# Designing an antibody Fv against Staphylococcus aureus PerR

Arginine is an awkward residue to bind: its charged tip wants carboxylates or hydrogen bond acceptors, while its flexible stem can use nonpolar cover. This site on PerR, the peroxide-responsive repressor of Staphylococcus aureus, presented several arginines across helices and loops, mixed with hydrophobic and polar side chains. All structures here were modelled, and every effect on binding was a computational judgment of the predicted interface, not a measurement.

Target sequence: MSVEIESIEHELEESIASLRQAGIRITPQRQAILRYLISSHTHPTADEIYQALSPDFPNISVATIYNNLRVFKDIGIVKELTYGDSSSRFDFNTHNHYHIICEQCGKIVDFQYPQLNEIERLAQHMTDFDVTHHRMEIYGVCKECQDK

Starting Fv: VH: DVQLQESGPSLVKPSQTLSLTCSVTGDSITNDDWSWIRKFPGNRLEYMGYVEYDGETYYNPSLKSRISITRDTSKNQYYLDLNSVTTEDTATYYCANADEDYWGQGTLVTVSA VL: DIVLTQSPATLSVTPGNSVSLSCRASQSVSTALHWYQQKSHESPRLLIKFASELDSGIPSRFSGSGSGTDFTLSINSVETEDFGMYFCQQDLFHPLTFGGGTKLEIK

Here is the predicted structure of the unmutated complex.
Amino acid sequence: MSVEIESIEHELEESIASLRQAGIRITPQRQAILRYLISSHTHPTADEIYQALSPDFPNISVATIYNNLRVFKDIGIVKELTYGDSSSRFDFNTHNHYHIICEQCGKIVDFQYPQLNEIERLAQHMTDFDVTHHRMEIYGVCKECQDK
Amino acid sequence: DVQLQESGPSLVKPSQTLSLTCSVTGDSITNDDWSWIRKFPGNRLEYMGYVEYDGETYYNPSLKSRISITRDTSKNQYYLDLNSVTTEDTATYYCANADEDYWGQGTLVTVSA
Amino acid sequence: DIVLTQSPATLSVTPGNSVSLSCRASQSVSTALHWYQQKSHESPRLLIKFASELDSGIPSRFSGSGSGTDFTLSINSVETEDFGMYFCQQDLFHPLTFGGGTKLEIK
């Protein structure tokens, strides 16, 4: 627990420092959104982020949350996840994870693994497409559902 | 509910330091980032810099060697110091919060011999 | 630095007509582009945040659109209280910058 808390704070400080070094302004609202995303293991919606932050930011709106998330997505530090028919969910974009989805309960777990960028180059070579990106989702049955 | 009020001299001589105070009421200055912005004759706006809620500062590189923004949390005030002014620093100076939805009324500072 | 180029510099309009003001960024600022109105002897007033979100209390005749580098502020059926200066501002990258402004004046 204390090691995990220290790791989250360390990751937040490194991320903020990197963004500031890139010349990006980090407001208190932007920092709070990033902190929530880094510490969250649930891939929240904009509304869930709003509900978590509104006690500390009483003048914030869901629209403002979404607009900051859109900015983060456009500069590449947040990924928008749209799995089928659900509201968009957001994840702090690290180069070192993918997602595993439980086929039975829908639980989403991070899979820490380096981005497989070579598949994009191979796909471009094999198809003559100008490949821009890829997305990978891994499906299975979570531990809880296995024990049933 | 949040109000900002600039105060300081309206006339400063060249080569001197321009010093302004922003008094904030209705919220603690530790709850937001606080900016200085100026408007030149001719209606050009310049973002000068800001102090973050935790005391860190950011300055426009065009002013970096001349600007200092500080705060006094016990007085709920923050300050602008602009060194070595010239007539080109004549402007209306505004204080504002991070989202720029709260602005002071502005104070005209003339730099003249 | 990100340069915000506003056009036209001056826009003359008869009240009741509609206008569009342009702001072009020298590089993408995503939707982190905000619009301010400043009337004579007043402080700037935030109109639109994040390119298209009307600030609280702003009349619905104001609207904004755009993302990336090209942004537009539109005023449907200009009223006499709308005359003044309009500025765009980006707050994504340091240094934060304003456009040169568009003066909206009565024709």
């Amino acid at each position: 627990m204390s090691v995990e808390i220290e790791s989250i704070e360390h990751e937040l400080e490194e991320s903020i420092a990197s963004l500031r070094q890139a010349g990006i302004r980090i407001t208190p609202q932007r920092q709070a959104i990033l902190r929530y995303l880094i510490s969250s293991h649930t891939h929240p919606t904009a509304d869930e982020i709003y509900q978590a932050l509104s006690p500390d930011f009483p003048n914030i709106s869901v629209a403002t949350i979404y607009n900051n998330l859109r900015v983060f997505k456009d500069i590449g530090i947040v990924k928008e996840l749209t799995y089928g028919d659900s509201s968009s969910r957001f994840d702090f974009n690290t180069h070192n994870h993918y997602h595993i989805i439980c086929e039975q309960c829908g639980k989403i777990v991070d899979f820490q693994y380096p981005q497989l960028n070579e598949i994009e180059r191979l796909a471009q070579h094999m198809t003559d497409f100008d490949v821009t990106h890829h997305r990978m989702e891994i499906y299975g049955v979570c531990k809880e559902c296995q024990d049933k | 509910d949040v109000q900002l009020q600039e105060s300081g001299p309206s006339l400063v001589k060249p080569s001197q330091t321009l010093s302004l105070t922003c008094s904030v009421t209705g919220d603690s200055i530790t709850n937001d980032d606080w900016s200085w912005i100026r408007k030149f004759p001719g209606n050009r706006l310049e973002y000068m810099g800001y102090v973050e809620y935790d005391g860190e500062t950011y300055y426009n590189p065009s002013l970096k060697s001349r600007i200092s923004i500080t705060r006094d949390t016990s007085k709920n005030q923050y300050y602008l110091d602009l060194n070595s002014v010239t007539t080109e620093d004549t402007a209306t100076y505004y204080c504002a919060n991070a989202d720029e939805d709260y602005w002071g009324q502005g104070t005209l500072v003339t730099v003249s011999a | 630095d990100i340069v915000l180029t506003q056009s036209p510099a001056t826009l003359s309009v008869t009240p009741g007509n509609s206008v569009s003001l342009s702001c072009r960024a020298s590089q993408s600022v995503s939707t982190a582009l905000h619009w301010y109105q400043q009337k004579s002897h007043e402080s700037p007033r935030l109109l639109i945040k994040f390119a298209s979100e009307l600030d609280s209390g702003i009349p619905s005749r104001f609207s904004g659109s755009g993302s990336g580098t090209d942004f537009t502020l539109s005023i449907n059926s200009v009223e006499t209280e709308d005359f003044g200066m309009y500025f765009c501002q980006q707050d994504l990258f340091h240094p934060l910058t304003f456009g040169g402004g568009t003066k909206l004046e009565i024709k």

H: and L: mark the antibody's heavy and light chains, numbered sequentially rather than by an antibody scheme; unprefixed residues belong to PerR. Each design was compared with the baseline, meaning the best design up to that point.

## 1. L:L92Y

In CDR-L3, L:L92 lay against V71 and I75 and made a backbone-to-backbone hydrogen bond with R25. Replacing it with tyrosine was disfavored by the calculation.

The ring still reached V71 and I75, but the backbone bond disappeared, as did the one from neighboring L:D91 to R30. The extra bulk probably displaced the loop, a cost that a new salt bridge between H:D33 and R25 did not offset.

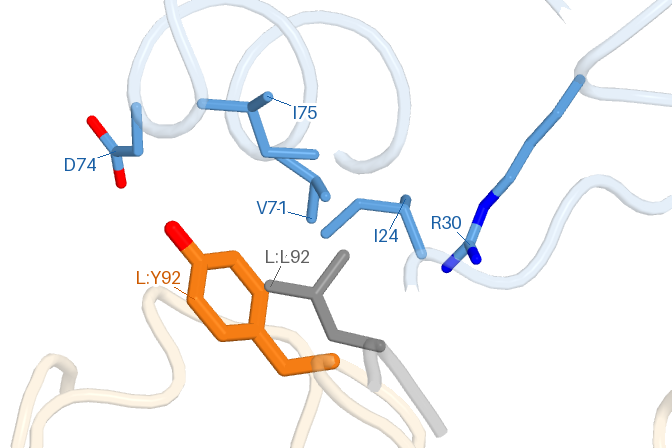
L:L92Y near I24, R30, V71, D74 and I75, with the old side chain gray, the new one orange and target residues blue. The close-ups each come from a single predicted structure, whose polar contacts are dashed; only those that persist from model to model count as bonds in the text.

## 2. L:E53G

L:E53, in CDR-L2, hydrogen bonded to N67 and rested against A63. With glycine there, predicted binding was reduced.

Both contacts vanished. The glutamate's reach and its ability to accept a hydrogen bond likely mattered on this polar stretch of helix.

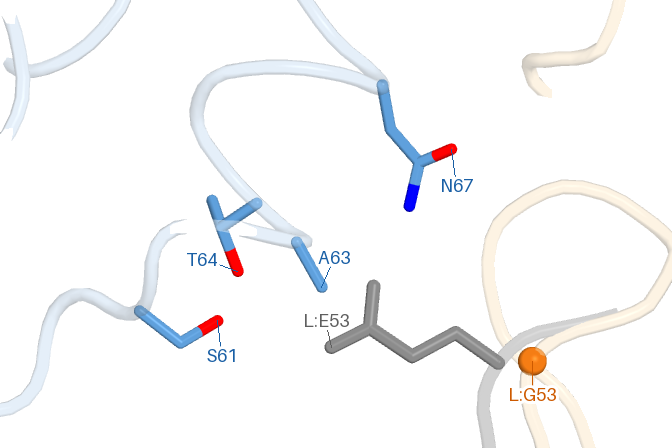
L:E53G beside S61, A63, T64 and N67.

## 3. H:Y50N and L:L92D

H:Y50 in CDR-H2 only grazed R25, while L:L92 held the R25 backbone and covered V71 and I75. The design carrying asparagine and aspartate at these positions was predicted to bind far more weakly.

No reliable binding arrangement emerged, so new contacts could not be read. A carboxylate facing valine and isoleucine was a plausible liability, but the loss of the heavy-chain ring could also have contributed.

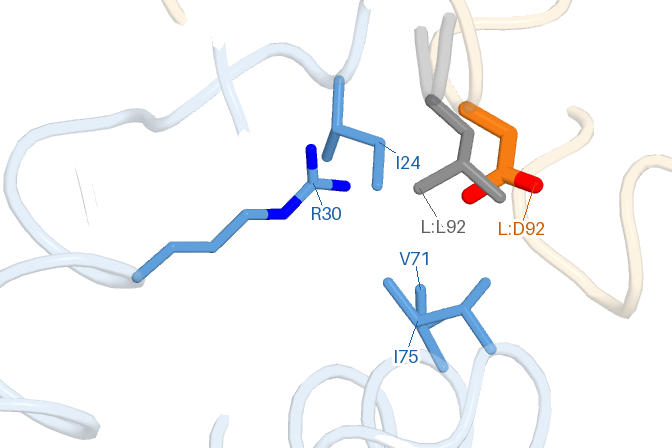
L:L92D, overlaid on the earlier design's pose, with I24, R30, V71 and I75.

## 4. H:A98L and L:D55N

H:A98 in CDR-H3 hydrogen bonded to R25 through its backbone; L:D55 in CDR-L2 had no consistent contact with PerR. Together, the substitutions were favored by the calculation, and both entered the baseline.

Neither new residue engaged the target persistently. Instead, H:D33 and H:D99 gained salt bridges to R25. The benefit was probably indirect, with the acids settling more closely around the arginine, though neither substitution could be credited alone.

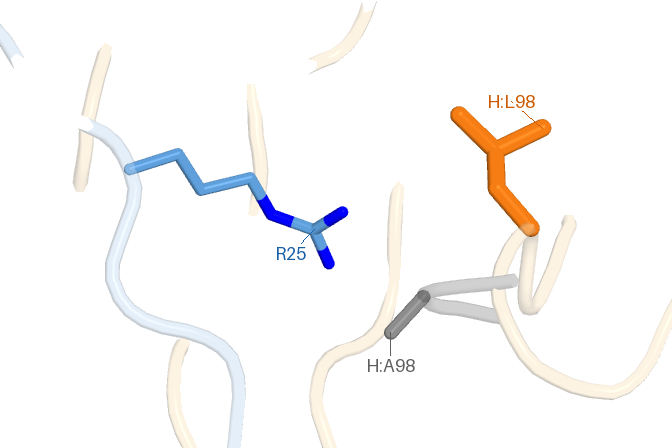
H:A98L and the target's R25.

## 5. H:E56D

H:E56 in CDR-H2 brushed R20. Shortening it to aspartate left predicted binding essentially unchanged, and the baseline stayed.

The aspartate made no lasting contact, and the L:S30 contact with V71 and the L:T31 contact with R70 also dropped out. These interactions appeared to be marginal.

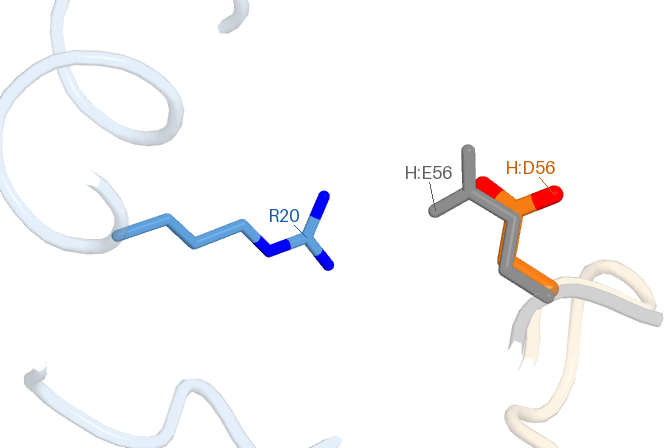
H:E56D near R20.

## 6. H:Y58F and L:D91S

H:Y58 in CDR-H2 hydrogen bonded to R20. L:D91 formed salt bridges with R25 and R30, plus a backbone hydrogen bond to R30. The pair of substitutions reduced predicted binding.

Phenylalanine lost the link to R20, serine kept only the backbone bond, and L:E53 lost a hydrogen bond to the T64 backbone. Removing a charge shared by two arginines seemed the likelier cost, but the missing hydroxyl was not tested separately.

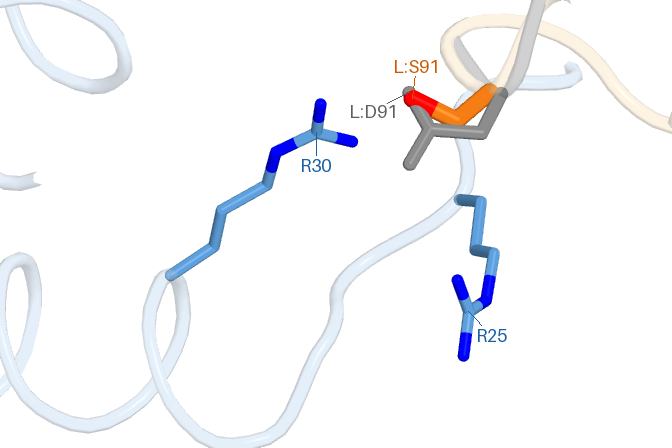
L:D91S with R25 and R30.

## 7. H:E52D

H:E52 in CDR-H2 formed a salt bridge with R20. The aspartate version was predicted to bind more tightly and became the baseline.

The same salt bridge remained, so the contacts alone did not explain the gain. With one fewer methylene, aspartate may have held the charge in place with less flexibility to surrender on binding.

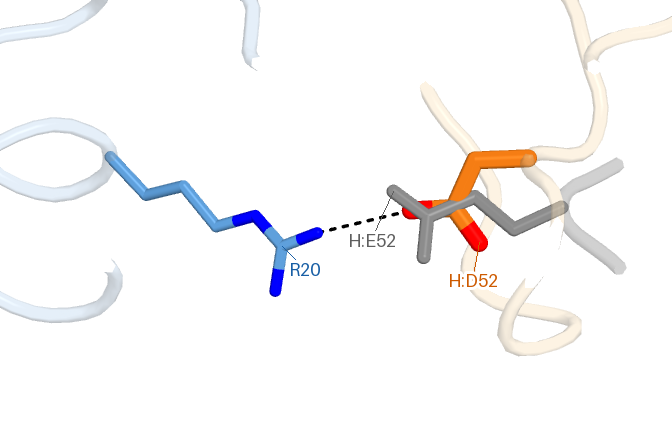
H:E52D facing R20.

## 8. H:E56D

This substitution was tried again, now alongside H:D52, in a baseline where H:E56 had no regular contact with PerR. Predicted binding was again about the same, and glutamate was retained.

The aspartate lightly touched R20, while nearby H:D54 lost its salt bridge to that arginine. In both backgrounds, the length of the acid at H:56 seemed to matter little.

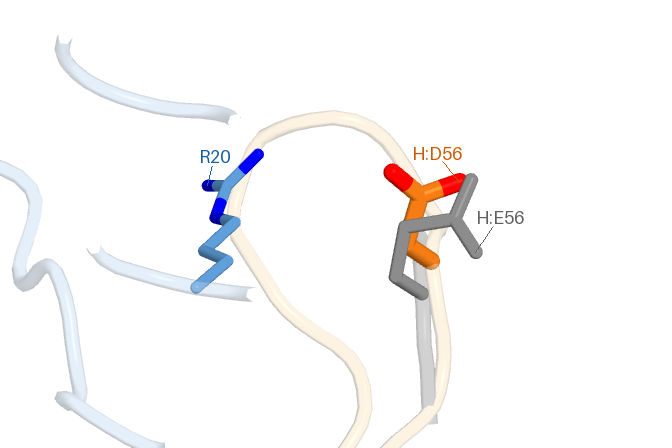
H:E56D and R20 in the H:D52 background.

## 9. H:D33S and L:L96I

H:D33 in CDR-H1 paired with R25 and sat against P28, while L:L96 in CDR-L3 lay along R25. The calculation strongly disfavored changing them to serine and isoleucine.

Isoleucine still contacted R25, but serine lost the salt bridge and scarcely reached P28. Although L:F93 gained contact with G23, H:D52 and H:Y53 let go of R20, and H:Y53 no longer rested on Q31. Losing the acid may have loosened the heavy chain's grip, though isoleucine's different branching could have shared the blame.

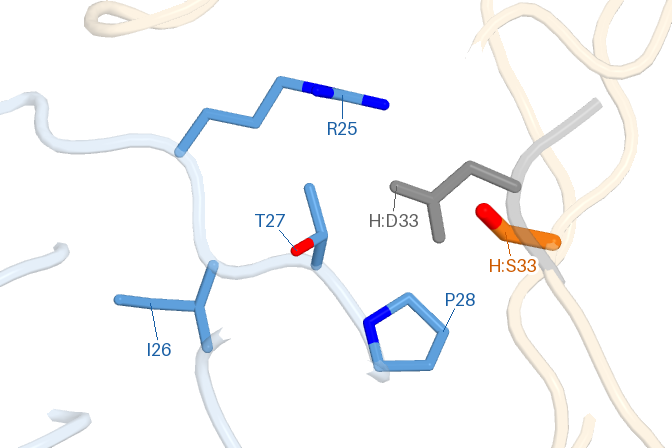
H:D33S beside R25, I26, T27 and P28.

## 10. L:A32K and L:L96H

L:A32 in CDR-L1 sat at the edge of contact with R30 and V71, and L:L96 flanked R25. With lysine and histidine in their places, predicted binding was greatly reduced.

The model could not place this Fv with confidence. Lysine may have brought unwelcome bulk and positive charge near R30, while histidine made the surface beside R25 more polar. Both L:L96 variants fared badly, but each came with another substitution, leaving leucine's own importance uncertain.

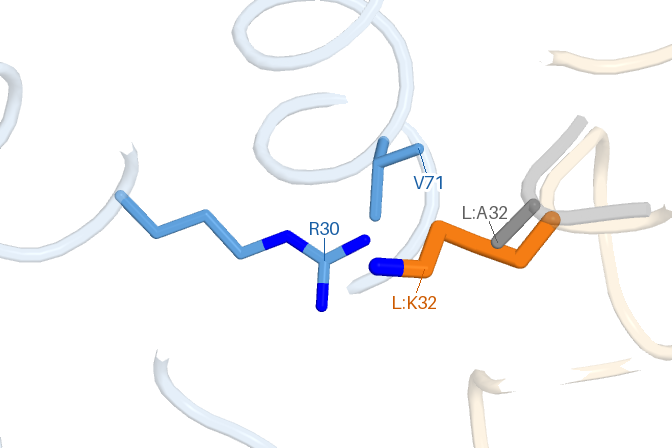
L:A32K, superimposed on the earlier design's pose, with R30 and V71.

## 11. H:D99Y

H:D99 in CDR-H3 was salt-bridged to R25. The tyrosine variant was predicted to bind more weakly.

The ring settled against Q29, the salt bridge was gone, and H:Y53 lost its hydrogen bond to R20. As a lone substitution, this gave the most direct evidence that an acid beside R25 was worth more than added aromatic surface.

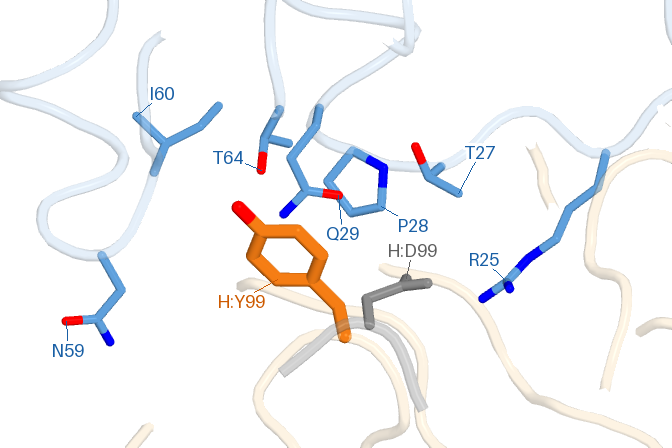
H:D99Y among R25, T27, P28, Q29, N59, I60 and T64.

## 12. L:S30Y and L:H94E

L:S30 in CDR-L1 touched and hydrogen bonded to D74. L:H94 in CDR-L3 leaned on R25 and shared a backbone hydrogen bond with G23. The tyrosine and glutamate combination was disfavored by the calculation.

Tyrosine contacted D74 and I75 without the hydrogen bond. Glutamate preserved histidine's contacts but formed no salt bridge with R25, so proximity to an arginine was evidently not enough. L:K49 gained a hydrogen bond to T64, while H:D52 and H:D54 lost their salt bridges to R20 and L:T31 lost contact with R70. The whole Fv may have shifted, through either substitution.

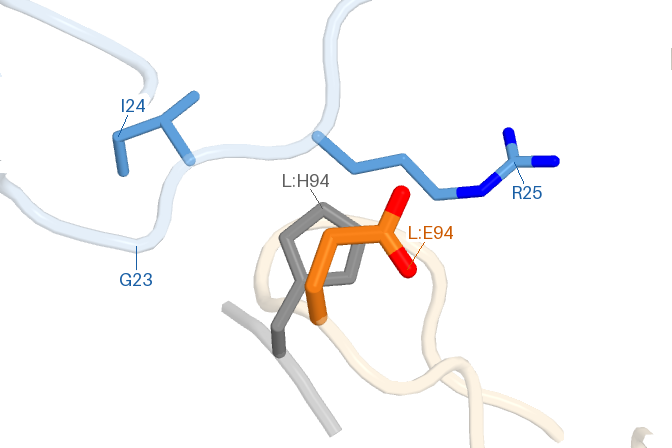
L:H94E next to G23, I24 and R25.

## 13. H:D52Y and L:S30N

H:D52 was salt-bridged to R20, and L:S30 hydrogen bonded to D74. Introducing tyrosine and asparagine sharply reduced predicted binding.

Asparagine kept the D74 bond and also reached V71. Tyrosine lay against R20 and hydrogen bonded to it, but could not pair with its charge. H:Y53 and H:Y58 lost their bonds to R20, and H:Y50 came away from R25. That pattern pointed toward the heavy-chain substitution, without isolating it.

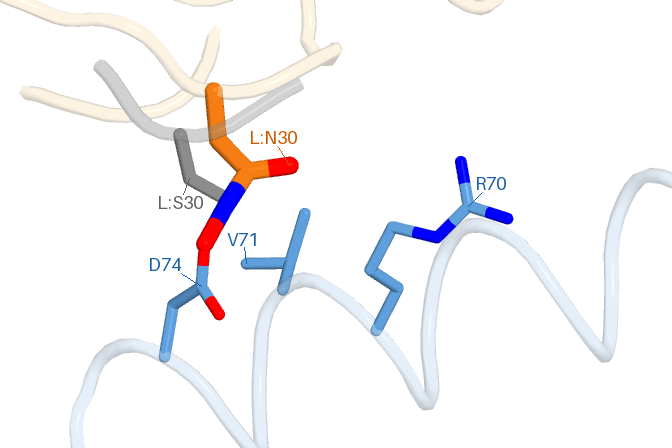
L:S30N near R70, V71 and D74.

## 14. L:T31A and L:F93W

L:T31 in CDR-L1 rested against R70, and L:F93 in CDR-L3 against I24. With alanine and tryptophan, predicted binding improved, and both were carried forward.

Alanine only skimmed R70, V71 and D74, whereas tryptophan spread over G23 as well as I24. Glycine leaves backbone exposed that a broad, flat ring can cover, which may explain the gain, although the alanine could also have helped.

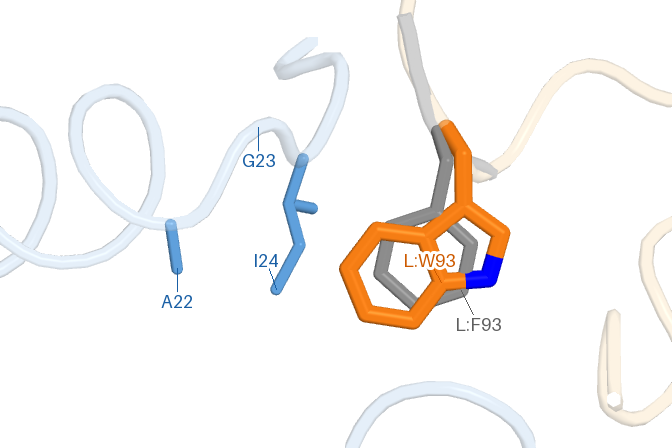
L:F93W alongside A22, G23 and I24.

## What the predictions favored at this site

Design 14 was the best overall, combining H:E52D, H:A98L, L:T31A, L:D55N and L:F93W. Its interface was confidently modelled, and the calculation favored it far above the starting Fv.

Final Fv: VH: DVQLQESGPSLVKPSQTLSLTCSVTGDSITNDDWSWIRKFPGNRLEYMGYVDYDGETYYNPSLKSRISITRDTSKNQYYLDLNSVTTEDTATYYCANLDEDYWGQGTLVTVSA VL: DIVLTQSPATLSVTPGNSVSLSCRASQSVSAALHWYQQKSHESPRLLIKFASELNSGIPSRFSGSGSGTDFTLSINSVETEDFGMYFCQQDLWHPLTFGGGTKLEIK

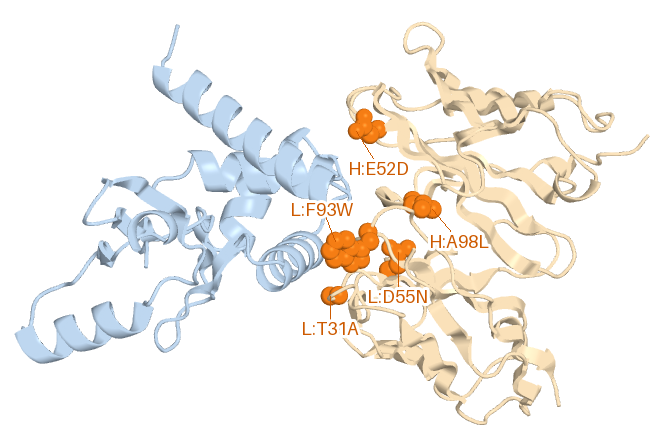
The final complex, with PerR pale blue, the Fv pale orange and side chains that differ from the start as orange spheres.

The predictions favored well-placed acids around the arginines. H:D33, H:D99 and L:D91 converged on R25, with H:Y50, L:H94 and L:L96 lining its side chain, and L:D91 also served R30. For R20, they preferred a short acid at H:52, supported by a hydrogen bond from H:Y53.

Elsewhere, the favored design placed leucine at L:92 against V71, with its backbone bonded to R25, and a broad aromatic at L:93 over G23 and I24. It kept L:F50 against N67, N68 and V71, glutamate at L:53 bonded to S61, T64 and N67, and a small polar residue at L:30 for D74.

The calculations argued against neutralizing the central acids, putting tyrosine at L:92 or stripping the side chain from L:53. Paired substitutions also suggested avoiding an acid at L:92 or a lysine near R30, while either acid was tolerated at H:56.